# Side-chain changes in a minibinder directed at MutT

The target is listed as DNA mismatch repair protein MutT, and the sequence used here may represent one domain of the protein.

Target sequence: MPIPDFIVEIRRKIGTDPLWLPGVKAAVTRENQGTEVLLVQRADNGKWTLPAGILEPGEEPAVGCMREVLEETGIEARVTKLAGIATTDLMVYPNGDQAQYLDIIFALEYFSGTAHVADDENLAVQWSKVDDLPADCPPKHRRAIEWALDNSPAPKFVT

The site considered spans a target loop at E56–E59, a helical face from V63 to E71, and nearby strand and loop residues at E76 and F111–A118. The binder is a helical minibinder of 63 residues.

Starting binder sequence: DIEEDLLRRSLSLLRQIKAQATTPLGQRVFRRVARRYLRKARAYRDSGGSRRYVEEIERLMAQ

Folding the sequences together gives this model.
């Protein structure tokens, strides 16, 4: 998803300094001869990750999560549980912008649509078998998938 | 048509967001999302696609 307007305004005042922002990660799954998870290949670093984005001011996290999935991939998905909360590593973008996120992780179930690159932020979109994720899928995204697939309804957190 | 399918699904989500926008803050979220989808719908129309998505989104925003 493109940079939200409110971030553009803040960046005008602070430049590239680190921001602490609320973000969502979406573990969208479907059954297709085993469980598959929806992944996107980021344009900025080439890595295979979960769809993710920044919440708009006032936006409910579950609504924002479903919105980000649709906007990045064309997939309609429904939130099934809060999988967990964590933090991200500091992200340094190609333009020098720095951000770190409160990471709100949802499990979602595929509802409809055909996965494709639906915005400028990603190079590719694919369904991947959860037991055969791309080697460059980062550890915190692998953990988010594990939390989403956990049978417990209780959200996970790090202590 | 993948572009039209995306617009149809986007419109469905936008209607859901509007129905839940009962506070001033929720209404601001609706309008921000609607403006973004309107830009995509206009690009689709300008490339020869249906005008109905622009019309539907504008109708939702006028309410």
């Amino acid at each position: 998803m493109p940079i939200p307007d409110f971030i553009v305004e803040i960046r005008r005042k602070i430049g590239t300094d680190p921001l602490w922002l609320p973000g969502v990660k979406a573990a969208v799954t479907r059954e297709n001869q085993g469980t598959e998870v929806l992944l996107v290949q980021r344009a900025d670093n080439g890595k295979w990750t979960l769809p993710a984005g920044i919440l708009e001011p006032g936006e409910e996290p579950a609504v924002g999560c479903m919105r980000e999935v649709l906007e990045e991939t064309g997939i309609e998905a429904r939130v099934t549980k809060l999988a967990g909360i964590a933090t991200t590593d500091l992200m340094v973008y190609p333009n020098g912008d720095q951000a770190q996120y409160l990471d709100i992780i949802f499990a979602l179930e595929y509802f409809s649509g055909t996965a494709h690159v639906a915005d400028d932020e990603n190079l590719a979109v694919q369904w991947s078998k959860v037991d055969d994720l791309p080697a460059d899928c980062p550890p915190k995204h692998r953990r988010a998938i594990e939390w989403a697939l956990d049978n417990s309804p209780a959200p996970k957190f790090v202590t | 048509d993948i572009e039209e399918d995306l617009l149809r699904r986007s419109l469905s989500l936008l209607r859901q967001i509007k129905a839940q926008a009962t506070t001033p803050l929720g209404q601001r979220v609706f309008r921000r999302v609607a403006r973004r989808y309107l830009r995509k719908a206009r690009a689709y129309r300008d490339s020869g696609g249906s005008r109905r998505y622009v019309e539907e989104i504008e109708r939702l925003m006028a309410q």

All structures and effects described here come from computational prediction, not from measurement. Each trial modifies the parent, meaning the best design up to that point, and is compared with it. Target residues are marked as such, and all others belong to the binder. The starting design cannot be placed on the target with confidence.

## The binder's first and second helices

Trial 1 combines R9->E and I17->F in the first helix with R36->F in the second, and is likely to be detrimental to binding. Neither parent nor variant adopts a reliable pose, so contacts cannot explain the difference. The starting design remains the parent.

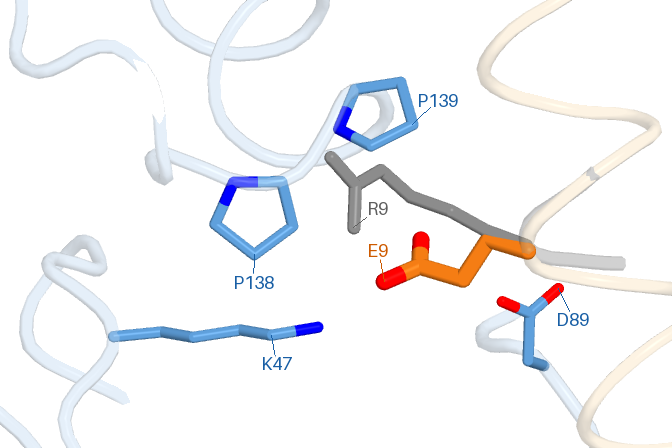
R9->E near target K47, D89, P138 and P139, with the old binder laid onto the new pose, the old side chain in gray, the new in orange and target residues in blue. Throughout, dashed lines are the polar contacts of just the one model drawn; only those that persist from model to model count as bonds in the text.

Trial 2 makes S12->R in the first helix, and predicted affinity improves. The binder now has a defined position, with R12 lying against target E76 and forming a salt bridge to it. Arginine offers reach and positive charge that serine lacks, which plausibly anchors the helix to this acidic strand residue. The variant becomes the parent.

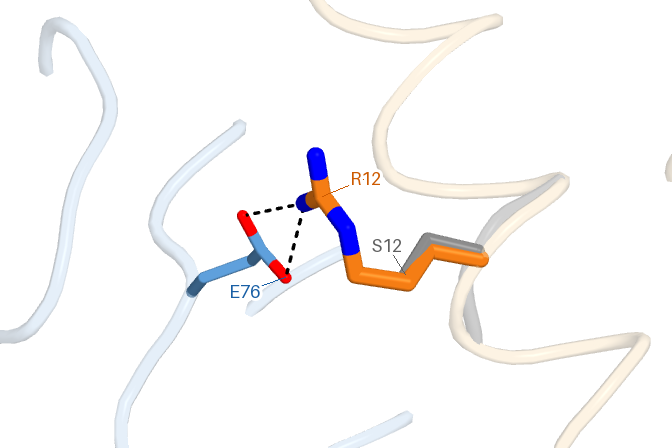
S12->R beside target E76.

Trial 3, with I2->H, D5->Y and R32->F, is thought to leave the binder much less able to bind. In the parent, I2 rests against target H116, D5 grazes target G113 and T114, and R32 both pairs with target E56 and hydrogen-bonds to the backbone of target P57. The variant has no dependable pose and is discarded. Phenylalanine can make neither of R32's polar interactions, although any of the three changes could contribute.

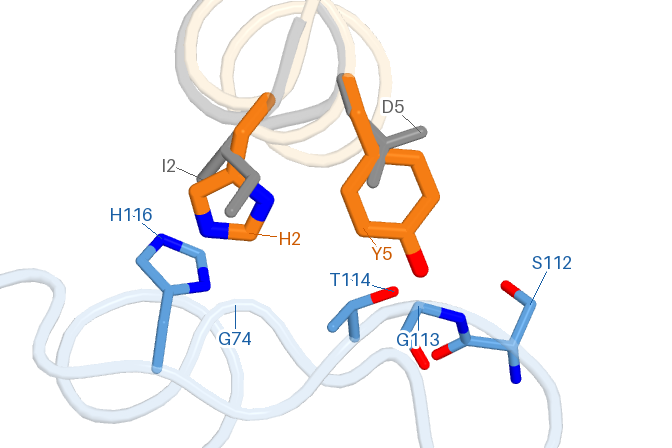
I2->H and D5->Y near target G113, T114 and H116, with the variant laid onto the earlier design's pose.

## The acidic loop and the adjoining target helix

Following V29->N in trial 4, the target is expected to be bound better than by the parent. Both side chains sit against target G58 and E59, but a small neutral amide may suit this polar loop better than branched, hydrophobic valine. R32 also gains a salt bridge to target E59 while approaching the like-charged target R67, and R12 loses its close packing with target E76. The change is carried forward.

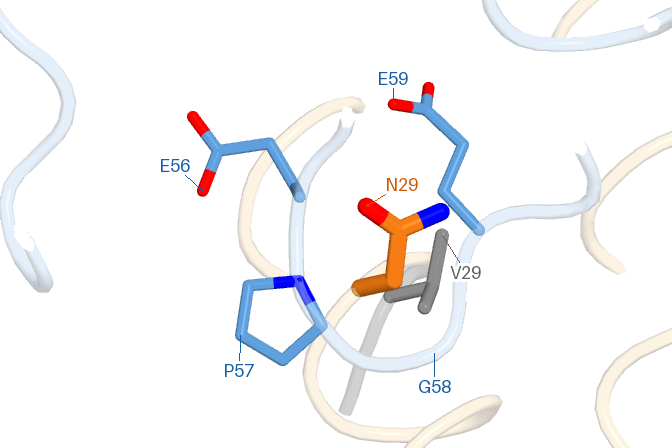
V29->N beside target E56, P57, G58 and E59.

In trial 5, N29->D severely compromises predicted affinity. The contact with target G58 and E59 gives way to an uncertain placement of the whole binder. Aspartate is nearly the same shape as asparagine, so repulsion from target E56 and E59 is the likely cause. N29 stays.

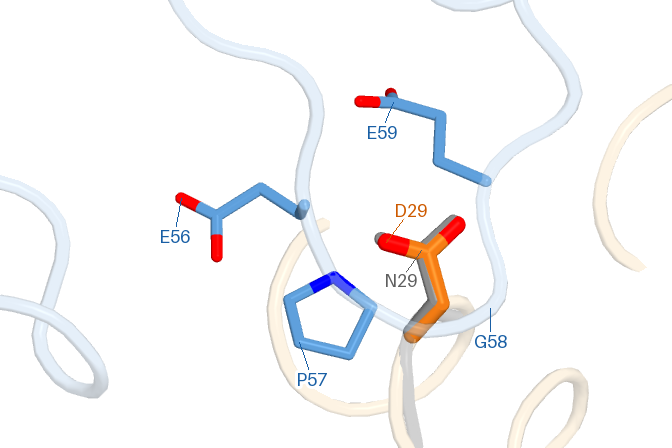
N29->D near target E56, P57, G58 and E59, with the variant laid onto the earlier design's pose.

Trial 6 pairs Q16->E with Q20->E and is likely to be about neutral for binding. Both glutamines skim target V63, and Q16 also brushes target M66. In the variant, E16 forms a salt bridge with target R78, whereas E20 has no persistent partner. An added ion pair thus need not bring a net gain, and the parent is retained.

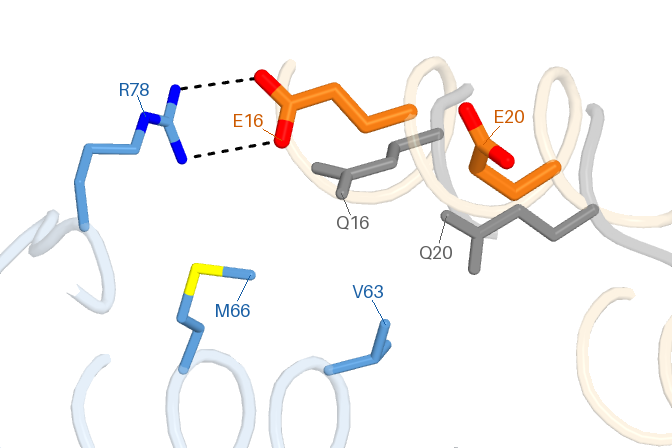
Q16->E and Q20->E near target V63, M66 and R78.

Trial 7 makes R36->H, and predicted affinity falls sharply. R36, in the second helix, lies against target E71 and forms a salt bridge with it, despite the nearby positive charge of target R67. Histidine is shorter and mostly uncharged, so it probably cannot sustain that pairing. The pose becomes unreliable, and R36 is kept.

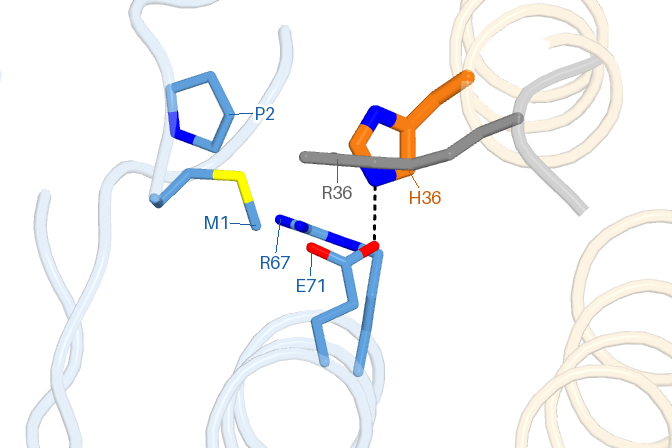
R36->H near target M1, P2, R67 and E71.

The G26->L variant of trial 8 is thought to be far less able to bind. Either residue makes only glancing contact with target G58. With leucine present, L25 settles against target G58, and R32 moves away from target E59 and R67. The added bulk may shift the second helix on the loop, so that a weakly contacting position still matters. G26 is retained.

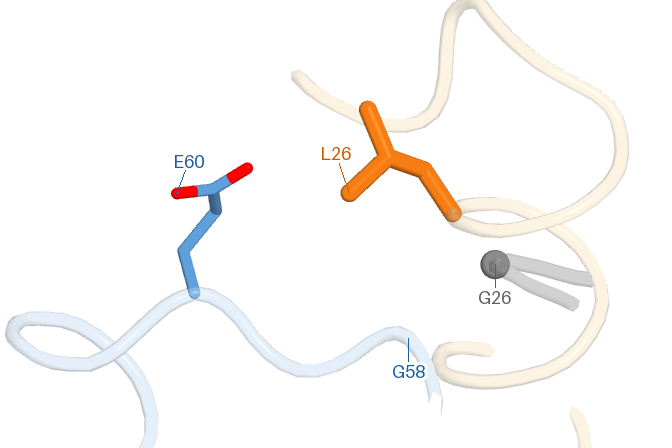
G26->L near target G58 and E60.

## Contacts along both binder helices

Following E3->A, L6->F and L25->W in trial 9, the target is expected to be bound better. Position 3 has no lasting contact in either form, and F6 takes over leucine's place against target L70. L25 only brushes target P57 and G58, whereas W25 rests firmly on that proline, a common partner for aromatic rings. These larger side chains may outweigh the loss of L13's contact with target L70 and R32's bridge to target E59, but no single change can be credited. All three enter the parent.

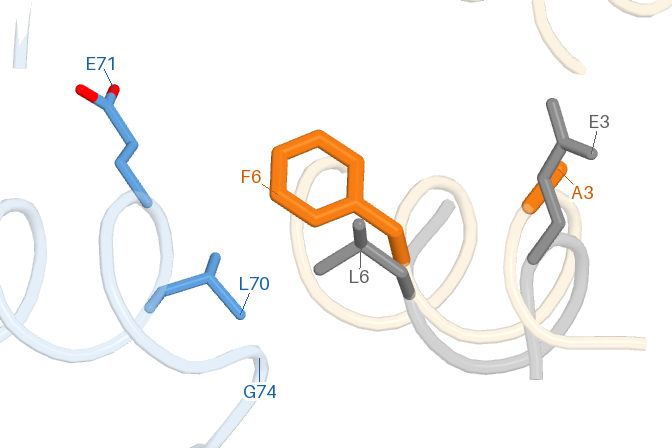
L6->F and E3->A, with target L70, E71 and G74.

In trial 10, the combination of Q20->N, R32->K and Y37->K greatly weakens predicted binding. In the parent, Q20 lightly contacts target E60 and V63, R32 pairs with target E56, and Y37 lies against and hydrogen-bonds to target E71. Lysine could in principle pair with either glutamate, yet no reliable pose emerges. Side-chain shape may matter alongside charge, though the changes are not separated. None is kept.

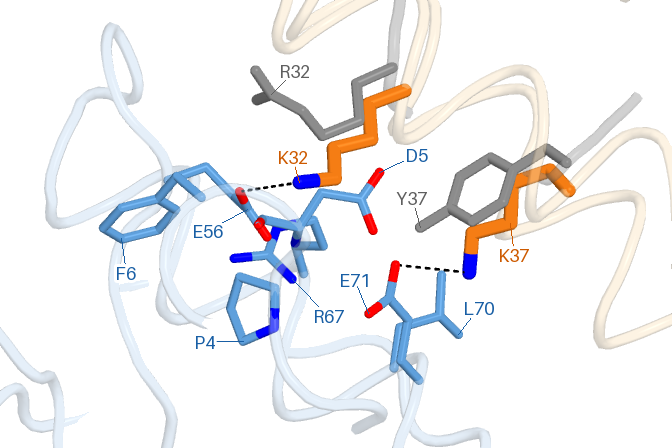
R32->K and Y37->K, with target residues including E56, R67, L70 and E71.

Trial 11, S10->N, is likely to be strongly detrimental to binding. S10 only grazes target L70, yet the variant cannot be placed with confidence. That slight contact does not explain so large an effect, although limited room or asparagine's poor helix propensity could contribute. The parent stands.

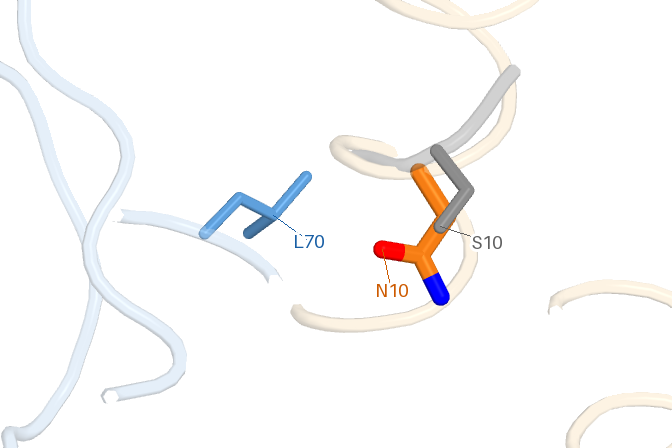
S10->N near target L70.

Trial 12 makes L13->P, and predicted affinity is heavily compromised. L13 lies against target R67, whose long side chain offers some nonpolar surface. Proline shortens that reach and removes a backbone hydrogen-bond donor within the first helix, probably distorting it. The pose is no longer well defined, and L13 stays.

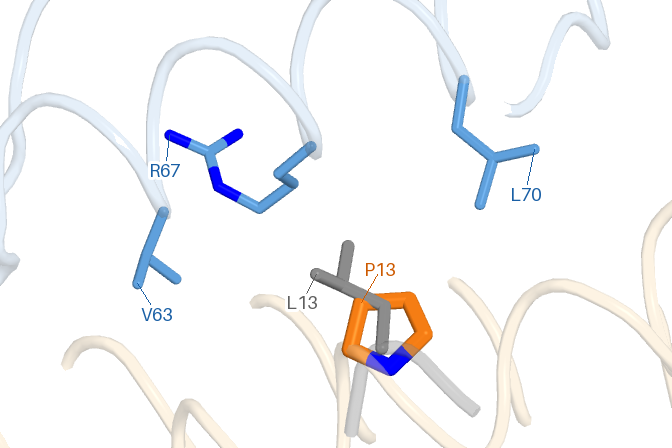
L13->P near target V63, R67 and L70.

## The first helix and the target's strands and loop

The I2->L variant of trial 13 is thought to be better able to bind. Both isomers rest against target H116, so the contacts do not account for the gain. Leucine may fit the ring more comfortably or favor helix formation at the start of the chain. This variant becomes the parent.

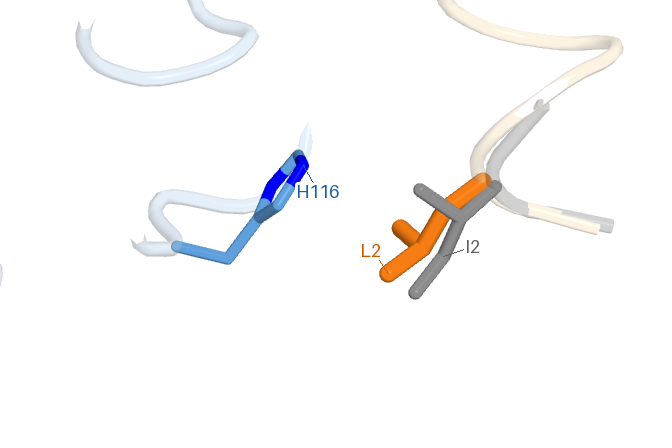
I2->L beside target H116.

Following R12->M and Q20->K in trial 14, the target is expected to be bound far worse. M12 loses the salt bridge to target E76, and K20 gives up glutamine's marginal contact with target E60 and V63. R9 also leaves target E76, while F6 gains contact with target E71. Loss of the charge at position 12 is the likelier cause, consistent with trial 2, but is not isolated here. Both changes are dropped.

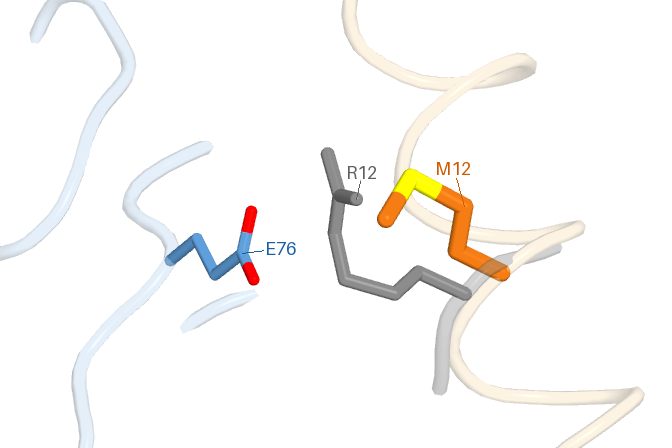
R12->M near target E76.

In trial 15, R9->A together with Q20->L boosts predicted affinity. R9 contacts target L70, E76 and S112 and hydrogen-bonds to the serine, while A9 keeps only the contacts with target L70 and E76. L20 skims target V63, and R32 regains its bridge to target E59, again nearing target R67. A small, helix-favoring residue at position 9 may let the helix seat better, though L20 could share the credit. Both are carried forward.

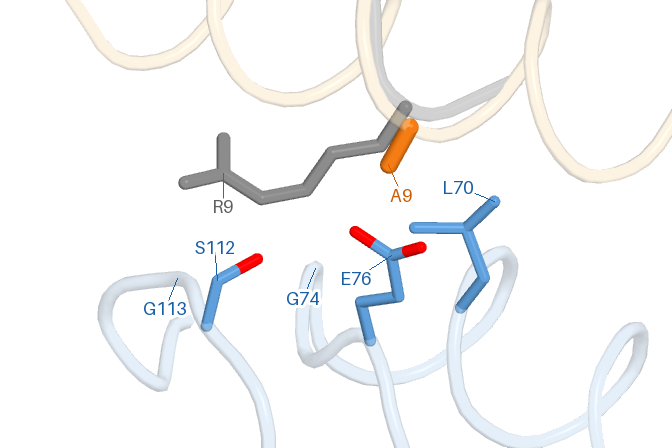
R9->A with target L70, G74, E76, S112 and G113.

## Partners of the target's glutamates

Trial 16, Y37->N, is likely to be detrimental to binding. Tyrosine lies against target E71 and donates a hydrogen bond to it, whereas asparagine, polar but much shorter, makes no sustained contact. R32 also loses its bridge to target E59, and L13 picks up contact with target M66. Y37 is retained.

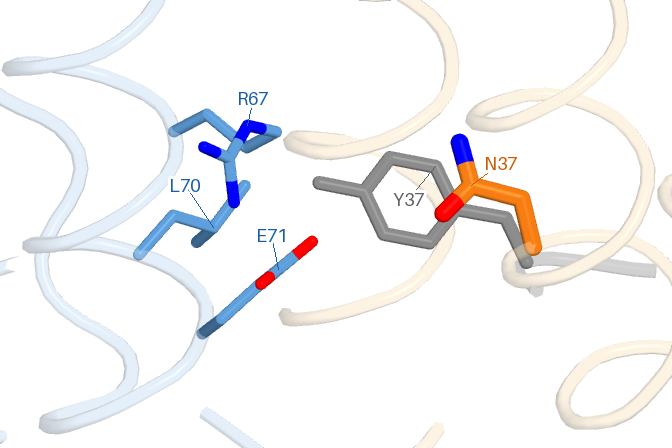
Y37->N near target R67, L70 and E71.

Trial 17 combines A9->L, R12->E and K40->R, and predicted affinity drops steeply. The parent's A9 sits against target L70 and E76, R12 pairs with target E76, and K40 brushes target A118. The variant has no trustworthy pose. E12 would turn attraction into repulsion and L9 might crowd the surface, but their effects cannot be separated from each other or from R40. The parent is unchanged.

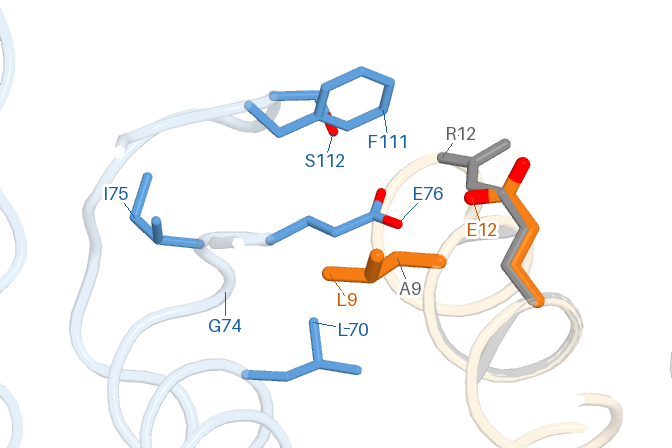
A9->L and R12->E near target L70, E76, F111 and S112, with the variant laid onto the earlier design's pose.

The Y37->L variant of trial 18 is thought to be much less able to bind. Leucine, like asparagine, fails to hold target E71, and L13 again gains contact with target M66. Together, the two substitutions suggest that this position needs both tyrosine's reach and its hydrogen-bond donor. Y37 stays.

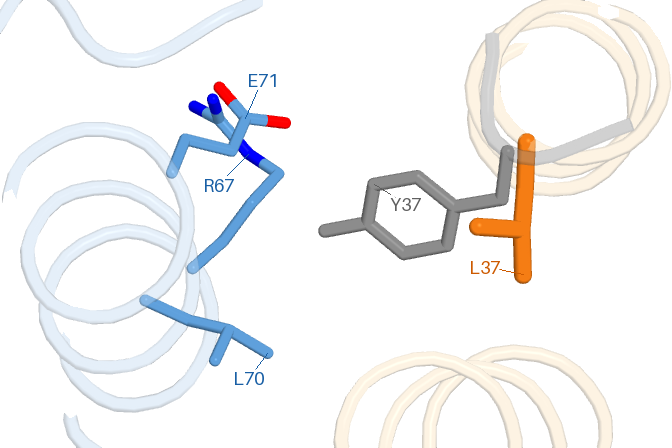
Y37->L near target R67, L70 and E71.

Following N29->T in trial 19, the target is expected to be bound worse. Threonine trades contact with target G58 and E59 for contact with target E56 and a hydrogen bond to the backbone of target P57. R32 meanwhile loses its packing against target E56 and its bridge to target E59. Like the original valine, threonine branches close to the backbone, which may fit poorly here despite the new hydrogen bond. N29 is kept.

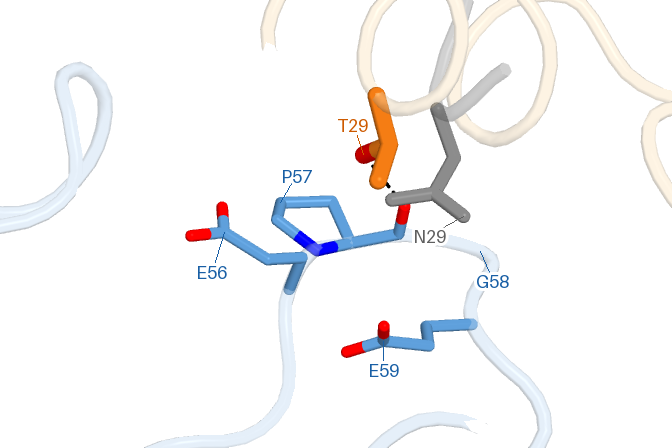
N29->T beside target E56, P57, G58 and E59.

## The resulting interface

The best design is that of trial 15, carrying I2->L, E3->A, L6->F, R9->A, S12->R, Q20->L, L25->W and V29->N. It has a confidently modelled interface and is predicted to bind far better than the starting design.

Final binder sequence: DLAEDFLRASLRLLRQIKALATTPWGQRNFRRVARRYLRKARAYRDSGGSRRYVEEIERLMAQ

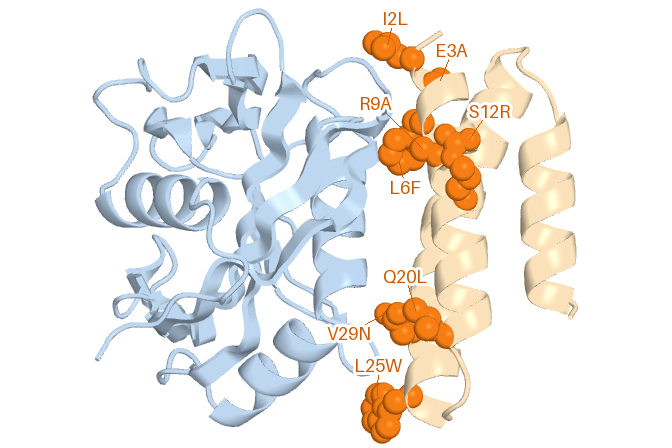
The whole final complex, with the target in pale blue, the binder in pale orange and side chains that differ from the start as orange spheres.

The predictions favor a binder that meets this target's glutamates with long hydrogen-bond donors. R12 pairs with target E76, R32 with target E56 and E59, and R36 and Y37 with target E71. Support from single changes is clearest for arginine at positions 12 and 36 and tyrosine at 37.

Nonpolar side chains complete the modelled interface. L2 meets target T114 and H116, F6 and A9 meet target L70, L13 and V33 meet target R67, I17 meets target V63, and W25 meets target P57. Beside the acidic loop, neutral asparagine is preferred at position 29, and the small G26 and S10 are best left in place.

The predictions disfavor negative charge facing the target's acidic residues, shorter replacements at positions 36 and 37, added bulk at position 26, and proline within the first helix. A new salt bridge or hydrogen bond does not by itself ensure better predicted binding.